A tryptophan, the bulkiest of side chains, sits on a strand of our target, 4-hydroxybenzoyl-CoA thioesterase from Actinomycetota, with more strands and a helix nearby. Our binder is a nanobody. Every structure and binding outcome here is a computed prediction, and none has been measured.

Target sequence: MSYVHTLRVRYGECDMQRVVFNANYFAYCDDAVDTWTRFALADELKKAGTTTDLHAVGFDFMLKTTQLTWHSPVKFGDTLDMKCEVSRWGNSSFDVAINGVVNGDSRFDAVITYVSVDPVTQRPAPIPTIVKEALSQ

Starting nanobody: QVQLVESGGGLVQAEGSLRLSCLVSGDYDDDYAKGWYRQAPGKQREFVARIMGDGNTKYADSVRGRFTISKDNSKKTLYLQMGSLQPEDTAVYYCRLLAYREYWGQGTQVTVSS

A model of the two together, with the target as the first chain:
Amino acid sequence: MSYVHTLRVRYGECDMQRVVFNANYFAYCDDAVDTWTRFALADELKKAGTTTDLHAVGFDFMLKTTQLTWHSPVKFGDTLDMKCEVSRWGNSSFDVAINGVVNGDSRFDAVITYVSVDPVTQRPAPIPTIVKEALSQ
Amino acid sequence: QVQLVESGGGLVQAEGSLRLSCLVSGDYDDDYAKGWYRQAPGKQREFVARIMGDGNTKYADSVRGRFTISKDNSKKTLYLQMGSLQPEDTAVYYCRLLAYREYWGQGTQVTVSS
Repeated sequence: MSYVHTLRVRYGECDMQRVVFNANYFAYCDDAVDTWTRFALADELKKAGTTTDLHAVGFDFMLKTTQLTWHSPVKFGDTLDMKCEVSRWGNSSFDVAINGVVNGDSRFDAVITYVSVDPVTQRPAPIPTIVKEALSQ
Repeated sequence: QVQLVESGGGLVQAEGSLRLSCLVSGDYDDDYAKGWYRQAPGKQREFVARIMGDGNTKYADSVRGRFTISKDNSKKTLYLQMGSLQPEDTAVYYCRLLAYREYWGQGTQVTVSS
């Protein structure tokens, strides 16, 4: 299943040439995945009395690795669409592929490896079935 | 370099069957998601089926029950078994690997005549 996260690039995210500064691509990807996971698990979170707290459904995750390849710059005022999809399931890790698109033109690709962790111990733990089901839709 | 090459397309009568193959060559993890998409003339490319490394599959509603995706990691090959074909299934079929980025094959034509 793919999820599309959309944002508009703001002045403060850009350098003097009006292109997005490198570090902000990581913040964009983080925002996309954080938003996606809570959207995909919305029903489960609601049953647990929250809209945001993944610990309430027995899940947490940590970023392990990000690989990002720029094809062409994202610029001030662009509407950036980030297509998110799980590209690999491990036992306690998973990869999210993100393609950043402006007006149908691919601007970057990222692959982020996350580790599923037990919210209490903060040690790696198997990915909960409800999470795999929610992000596979 | 990762390369995808589709084969097995052709002309088939309605209610017939075809098996598409996609050879996925290059250095990549077999656990990465693989899938099939199709594009009919004048239409956008649409999802058909995907398979994850653990064998989990998903199908578009329009093909569920008629098409079966599978893979053979030892042969580096992705398959699409298409049954009960209809004229509406006429399209160029593309295989896709979602790994470090998305990779696409060149496509293979499937034409279903009445």

Numbering runs sequentially along each chain, not by an antibody scheme, and that tryptophan is target W89. In the binder's first loop, CDR1, D31 and Y32 rest against target R88, while A33 pairs backbones with target S87. In CDR2, M52 touches target V86 and W89, and D54 forms a salt bridge with target K132. In CDR3, R96 pairs with target E85, L98 lies alongside, and R101 meets target D109.

## Mutant 1

Problem: How would you characterise the impact of D31Y+R101K on the bound state?

Solution: It is predicted to be greatly destabilised. Binder D31 rested on target R88, and binder R101 on target D109. The mutant cannot be placed reliably, so there are no new contacts to say which edit is responsible. We keep the starting design.

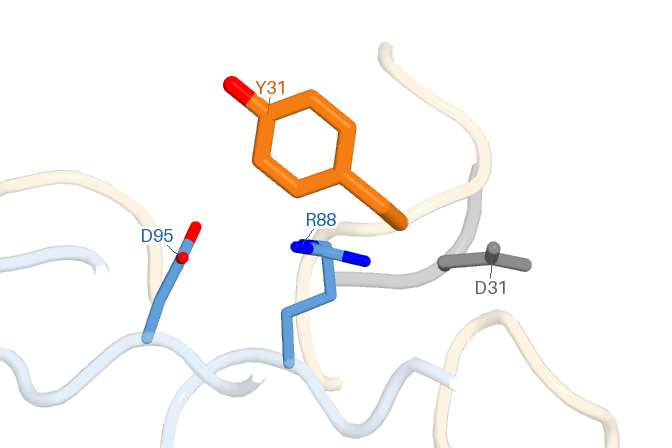
D31Y beside target R88 and D95, with the old side chain gray, the new one orange and target residues blue. In every panel, a dashed line is a polar contact in that particular model; the text counts only contacts that most of the models share.

## Mutant 2

Problem: Is binding impaired by M52L?

Solution: Yes, predicted binding is severely impaired, and M52 stays. The methionine lay against target V86 and W89, whereas leucine yields no dependable complex. Both are hydrophobic, so shape may matter: leucine branches and has less reach.

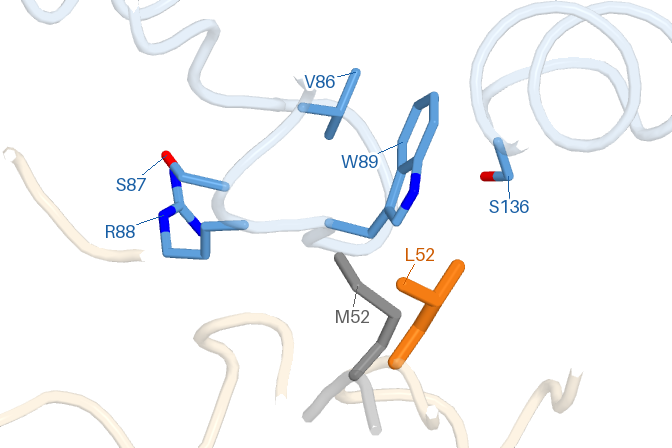
M52L beside target V86, S87, R88, W89 and S136.

## Mutant 3

Problem: For binding to the target, is Y100L+R101G an upgrade or a downgrade?

Solution: A predicted upgrade, and both edits carry forward. In CDR3, Y100 only grazed target Q67, D109 and V111, but L100 settles against all three and target A110. G101 gives up most contact with target D109, and binder Y32 loses its hydrogen bond to target D95. Leucine plausibly fits this patch better, though glycine may also help the loop adjust.

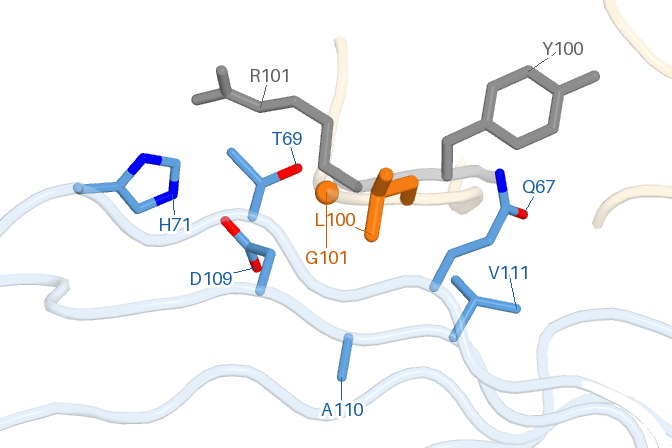
Y100L+R101G beside target Q67, D109, A110 and V111.

## Mutant 4

Problem: What does Y32M do to the bound state?

Solution: The modelled bound state is strongly destabilised, so Y32 remains. Its ring lay against target S87 and R88, and with methionine no trustworthy arrangement emerges. A flexible hydrophobic chain may suit this polar spot poorly.

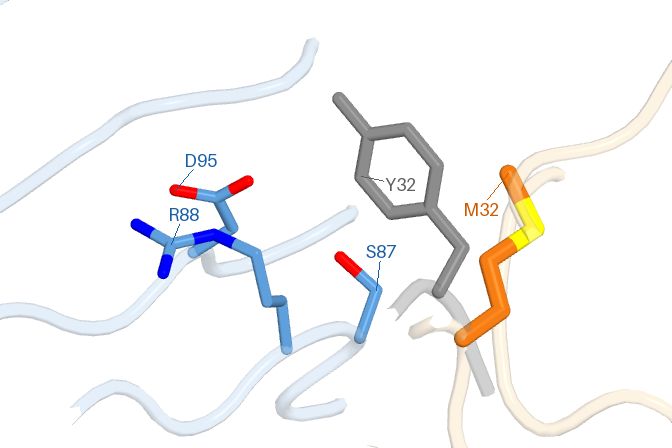
Y32M beside target S87, R88 and D95.

## Mutant 5

Problem: Is binding impaired by A33N+K58R?

Solution: No, it is predicted to be roughly preserved, and neither edit is adopted. Binder N33 retains alanine's contacts with target S87 and adds hydrogen bonds to target E85 and the V86 backbone. However, R58 in CDR2 loses lysine's hydrogen bond to the target Q137 backbone, and binder Y32 slips off target S87. Gains and losses may cancel.

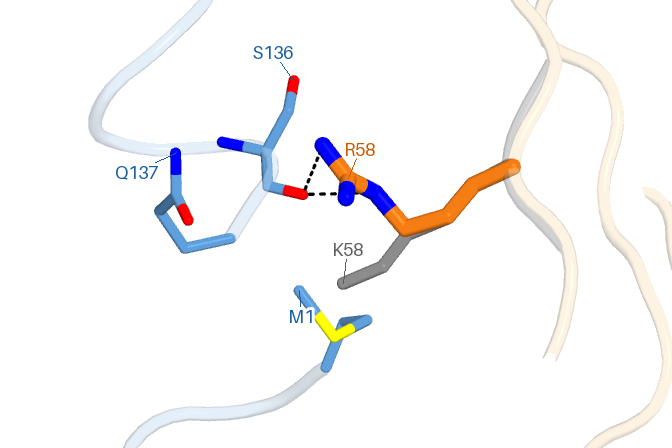
K58R beside target M1, S136 and Q137.

## Mutant 6

Problem: Is D31I+R96N an upgrade or a downgrade for binding?

Solution: A steep predicted downgrade, which we discard. Binder D31 touched target R88, and binder R96 formed a salt bridge with target E85. The mutant has no convincing placement. Removing two charges that complement the target is a plausible cause, but their effects cannot be separated.

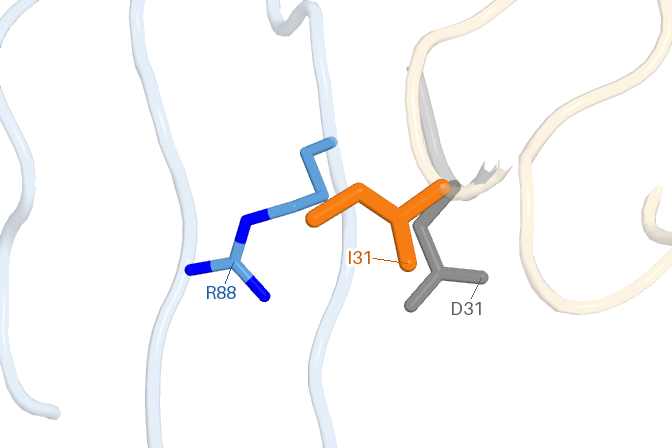
D31I beside target R88, with the mutant laid onto the earlier design's pose.

## Mutant 7

Problem: How would you describe the effect of A33R+L100Y on the bound state?

Solution: It is destabilised in the prediction, and neither edit stays. Binder R33 gains a salt bridge with target E85, and binder Y32 regains its bond to target D95. Yet Y100 holds only target V111 from leucine's patch, and binder K58 releases the target Q137 backbone. Those losses apparently outweigh the new polar contacts.

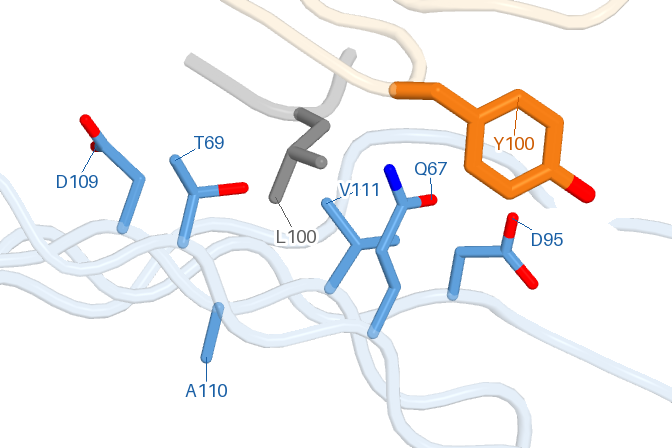
L100Y beside target Q67, D109, A110 and V111.

## Mutant 8

Problem: Does R96Y+L98I impair binding?

Solution: Yes, heavily, according to the prediction, so both edits are dropped. In CDR3, R96 paired with target E85, while L98 lay across target E85 and S87. No credible complex emerges afterwards. Tyrosine cannot supply the positive charge, and isoleucine branches closer to the backbone; either could matter.

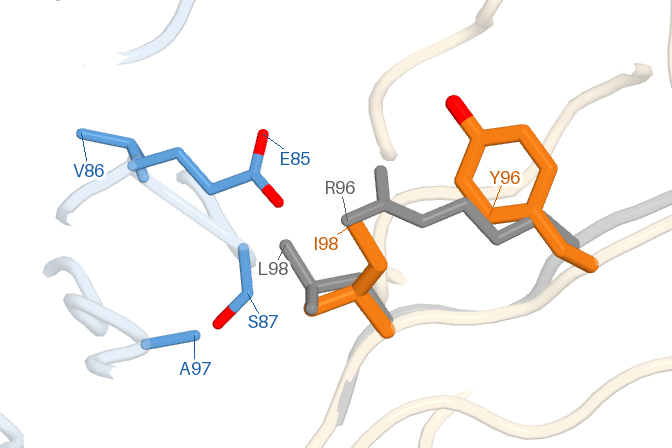
R96Y+L98I beside target E85, V86, S87 and A97.

## Mutant 9

Problem: For binding to the target, is R96K an upgrade or a downgrade?

Solution: A predicted downgrade, and arginine stays. The salt bridge with target E85 disappears, and the lysine sits near target K83, another positive charge. Binder E102 gains a salt bridge with that same K83, apparently too little to compensate. This single edit suggests that arginine's reach and broad charged tip matter beyond charge alone.

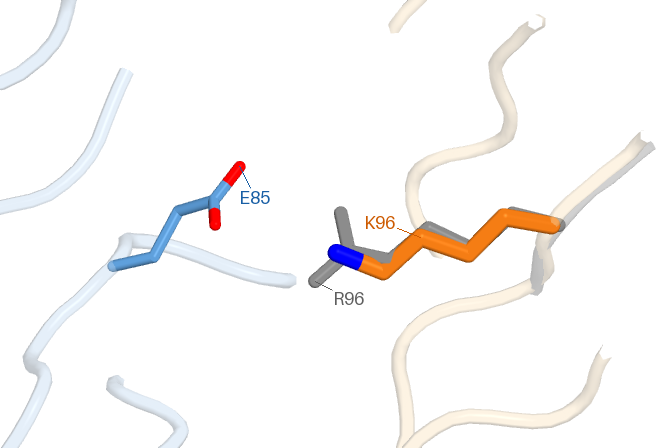
R96K beside target E85.

## Mutant 10

Problem: How does the bound state respond to Y32N+D54E?

Solution: It is predicted to be stabilised, making this the best design so far. Binder N32 merely brushes target S87 and R88, where tyrosine packed. E54 has no steady partner in place of D54's salt bridge with target K132, and binder K58 leaves target M1. These contacts do not explain the gain.

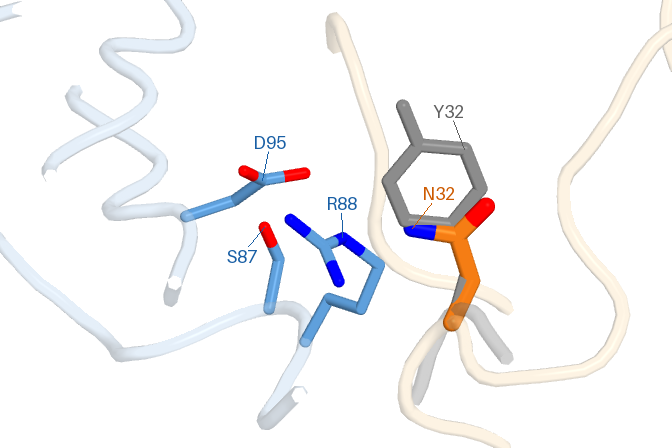
Y32N beside target S87, R88 and D95.

## Mutant 11

Problem: Is binding impaired by E54Y+R96L?

Solution: Yes, expected binding falls sharply, and we keep neither edit. Binder E54 had no lasting contact to lose, whereas R96 held target E85. The mutant's position is too uncertain to interpret. Losing arginine is the likelier cause given R96K, although the new ring could contribute.

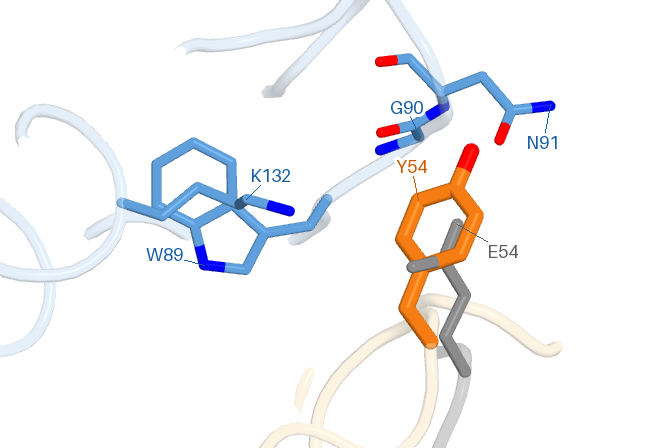
E54Y beside target W89, G90, N91 and K132.

## Mutant 12

Problem: Would you call N32Y+L100G an upgrade or a downgrade for binding?

Solution: A large computed downgrade, so it is set aside. Binder Y32 again lies against target S87 and R88, while binder E54 and K58 pick up target W89 and Q137 respectively. But G100 scarcely reaches target V111, leaving leucine's patch uncovered. That lost packing probably costs the most, though the pair does not isolate it.

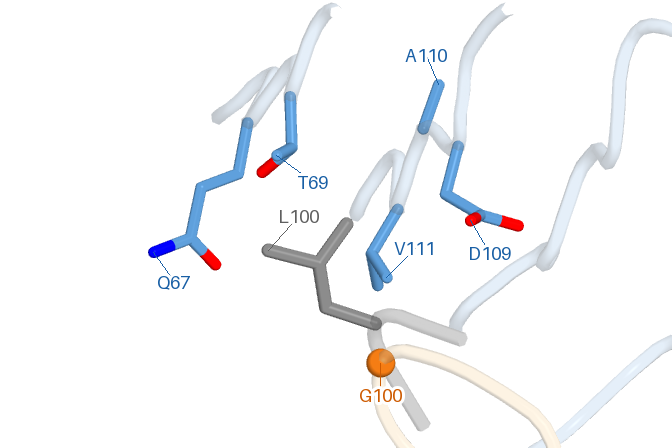
L100G beside target Q67, D109, A110 and V111.

## Mutant 13

Problem: How would you characterise the impact of R96I+L100Y on the bound state?

Solution: The prediction is severe destabilisation, and the best design so far stands. The edits remove both the arginine paired with target E85 and the leucine covering the patch around target V111. No reliable binding geometry remains, consistent with earlier setbacks involving these positions.

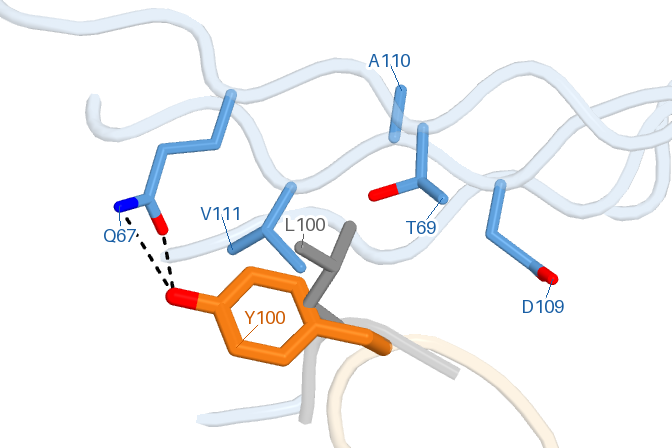
L100Y beside target Q67, T69, D109, A110 and V111.

## Mutant 14

Problem: Is binding impaired by M52Y?

Solution: Not at all; predicted binding is enhanced, and Y52 carries forward. Methionine ran along the target strand from V86 to W89. Tyrosine instead touches target W89 and the helix residue S136, while binder K58 loses its bond to the target Q137 backbone. A long aromatic side chain may span strand and helix in a way the shorter leucine cannot.

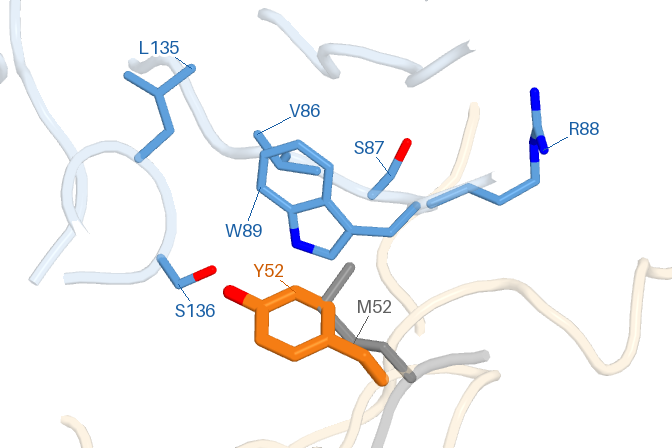
M52Y beside target V86, S87, R88, W89 and S136.

## Mutant 15

Problem: For binding to the target, is L98M+L100F an upgrade or a downgrade?

Solution: A major predicted downgrade, so both leucines stay. Binder M98 keeps the contacts with target E85 and S87, and F100 covers leucine's patch plus target L68 and T69. The contacts do not account for the loss, and touching more residues need not mean fitting better.

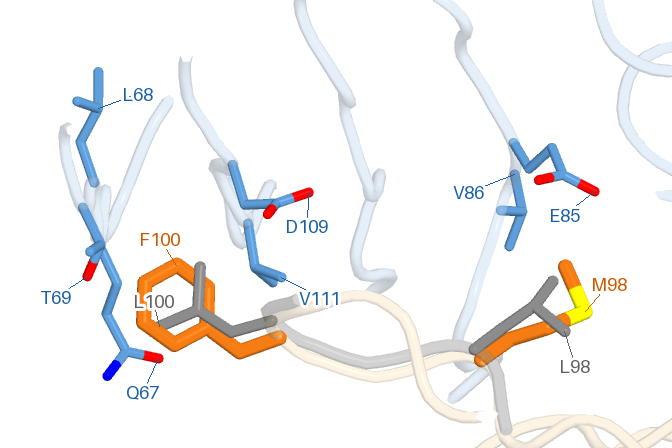
L98M+L100F beside target Q67, L68, T69, E85, D109 and V111.

## Mutant 16

Problem: What is the impact of A33N+N56F on the bound state?

Solution: The modelled bound state is stabilised, and both edits are adopted. Binder N33 again adds hydrogen bonds to target E85 and the V86 backbone. In CDR2, N56 hardly reached target K132, whereas F56 lies against target W89, K132, E133 and S136, plausibly burying its ring between tryptophan and helix.

Elsewhere, binder N32 bonds to the target S87 backbone, binder Y52 reaches target V86, and binder K58 pairs with target E133. Binder E54 loses a salt bridge it had meanwhile formed with target K132. A33N brought no net gain alongside K58R, which points towards F56, but neither edit is tested alone.

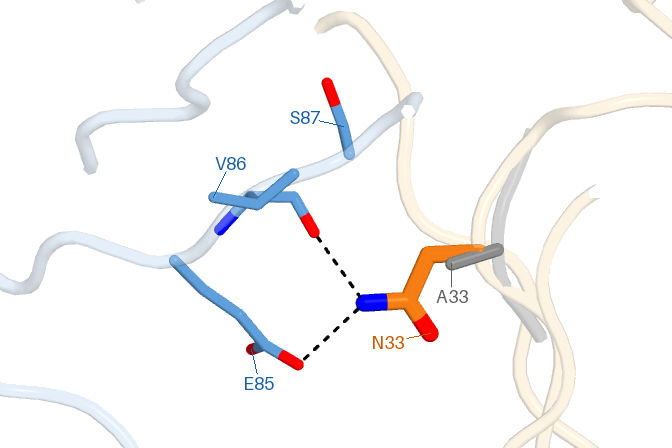
A33N beside target E85, V86 and S87.

## Mutant 17

Problem: Does D31N+F56N impair binding?

Solution: Yes, it is predicted to, and we retain D31 and F56. Binder N31 only skims target R88, and N56 gives up the helix for a glancing touch on target W89. Salt bridges from binder R50 to target E85 and binder K58 to target E133 also vanish. This supports a role for the ring, though losing aspartate's charge could matter too.

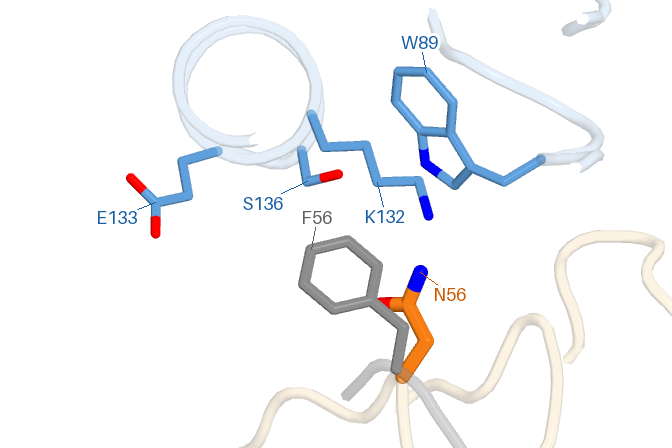
F56N beside target W89, K132, E133 and S136.

## Mutant 18

Problem: Is N32Y+Y52F an upgrade or a downgrade for binding?

Solution: A computed downgrade, and neither edit is kept. Binder Y32 trades a hydrogen bond to the target S87 backbone for packing against target R88, while F52, lacking the hydroxyl, loses target S136. Binder D31 gains a salt bridge with target R88 and contacts with target W89, but binder R50 releases the target S136 backbone and binder L100 leaves target D109 and A110. The nanobody may be shifting to favor CDR1 at the other loops' expense.

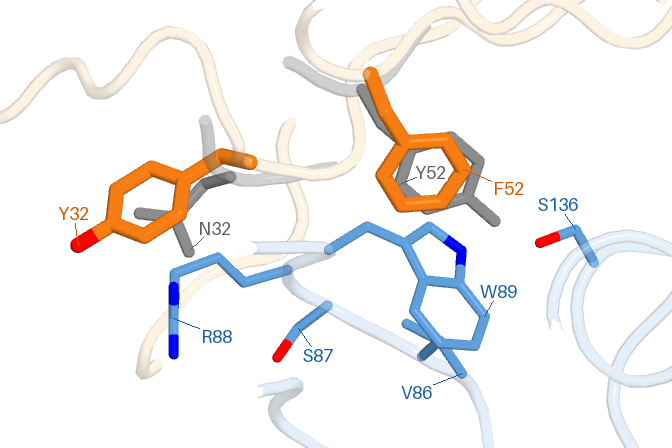
N32Y+Y52F beside target V86, S87, R88, W89 and S136.

## What this target wants

The overall best is mutant 16, predicted to bind far better than the start, with a confidently modelled interface. It carries Y32N+A33N+M52Y+D54E+N56F+Y100L+R101G.

Final nanobody: QVQLVESGGGLVQAEGSLRLSCLVSGDYDDDNNKGWYRQAPGKQREFVARIYGEGFTKYADSVRGRFTISKDNSKKTLYLQMGSLQPEDTAVYYCRLLALGEYWGQGTQVTVSS

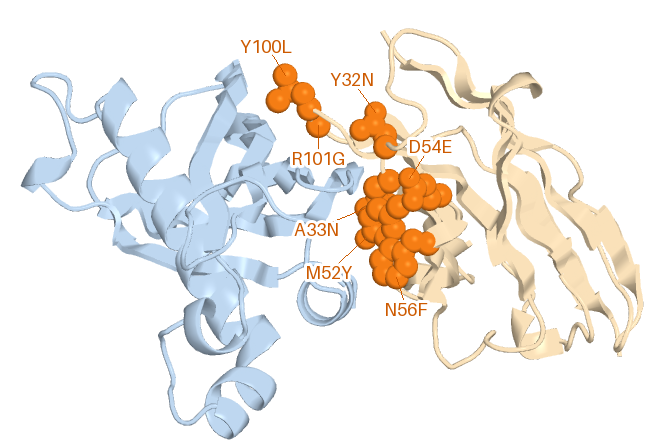
The whole final complex, with the target pale blue, the binder pale orange and side chains that differ from the start as orange spheres.

Along the target strand from E85 to R88, the predictions favor mostly polar partners. Binder R96 has the clearest support, and it shares target E85 with binder R50 and N33. Asparagines at binder positions 32 and 33 hydrogen-bond to the strand's backbone, flanked by binder D31 on target R88 and binder L98 on target E85, S87 and A97.

Between target W89 and the helix, they favor aromatic rings: tyrosine at binder position 52, supported by a single edit, and phenylalanine at 56, supported only in pairs. Binder K58 adds a positive charge opposite target E133. On the patch formed by target Q67, D109, A110 and V111, they favor leucine at binder position 100, adopted together with glycine at 101.

The predictions argue against replacing binder R96, even with lysine, and against leucine at 52 or methionine at 32. With less certainty, because the edits come in pairs, they also disfavor glycine or an aromatic ring at 100 and the loss of aspartate at 31.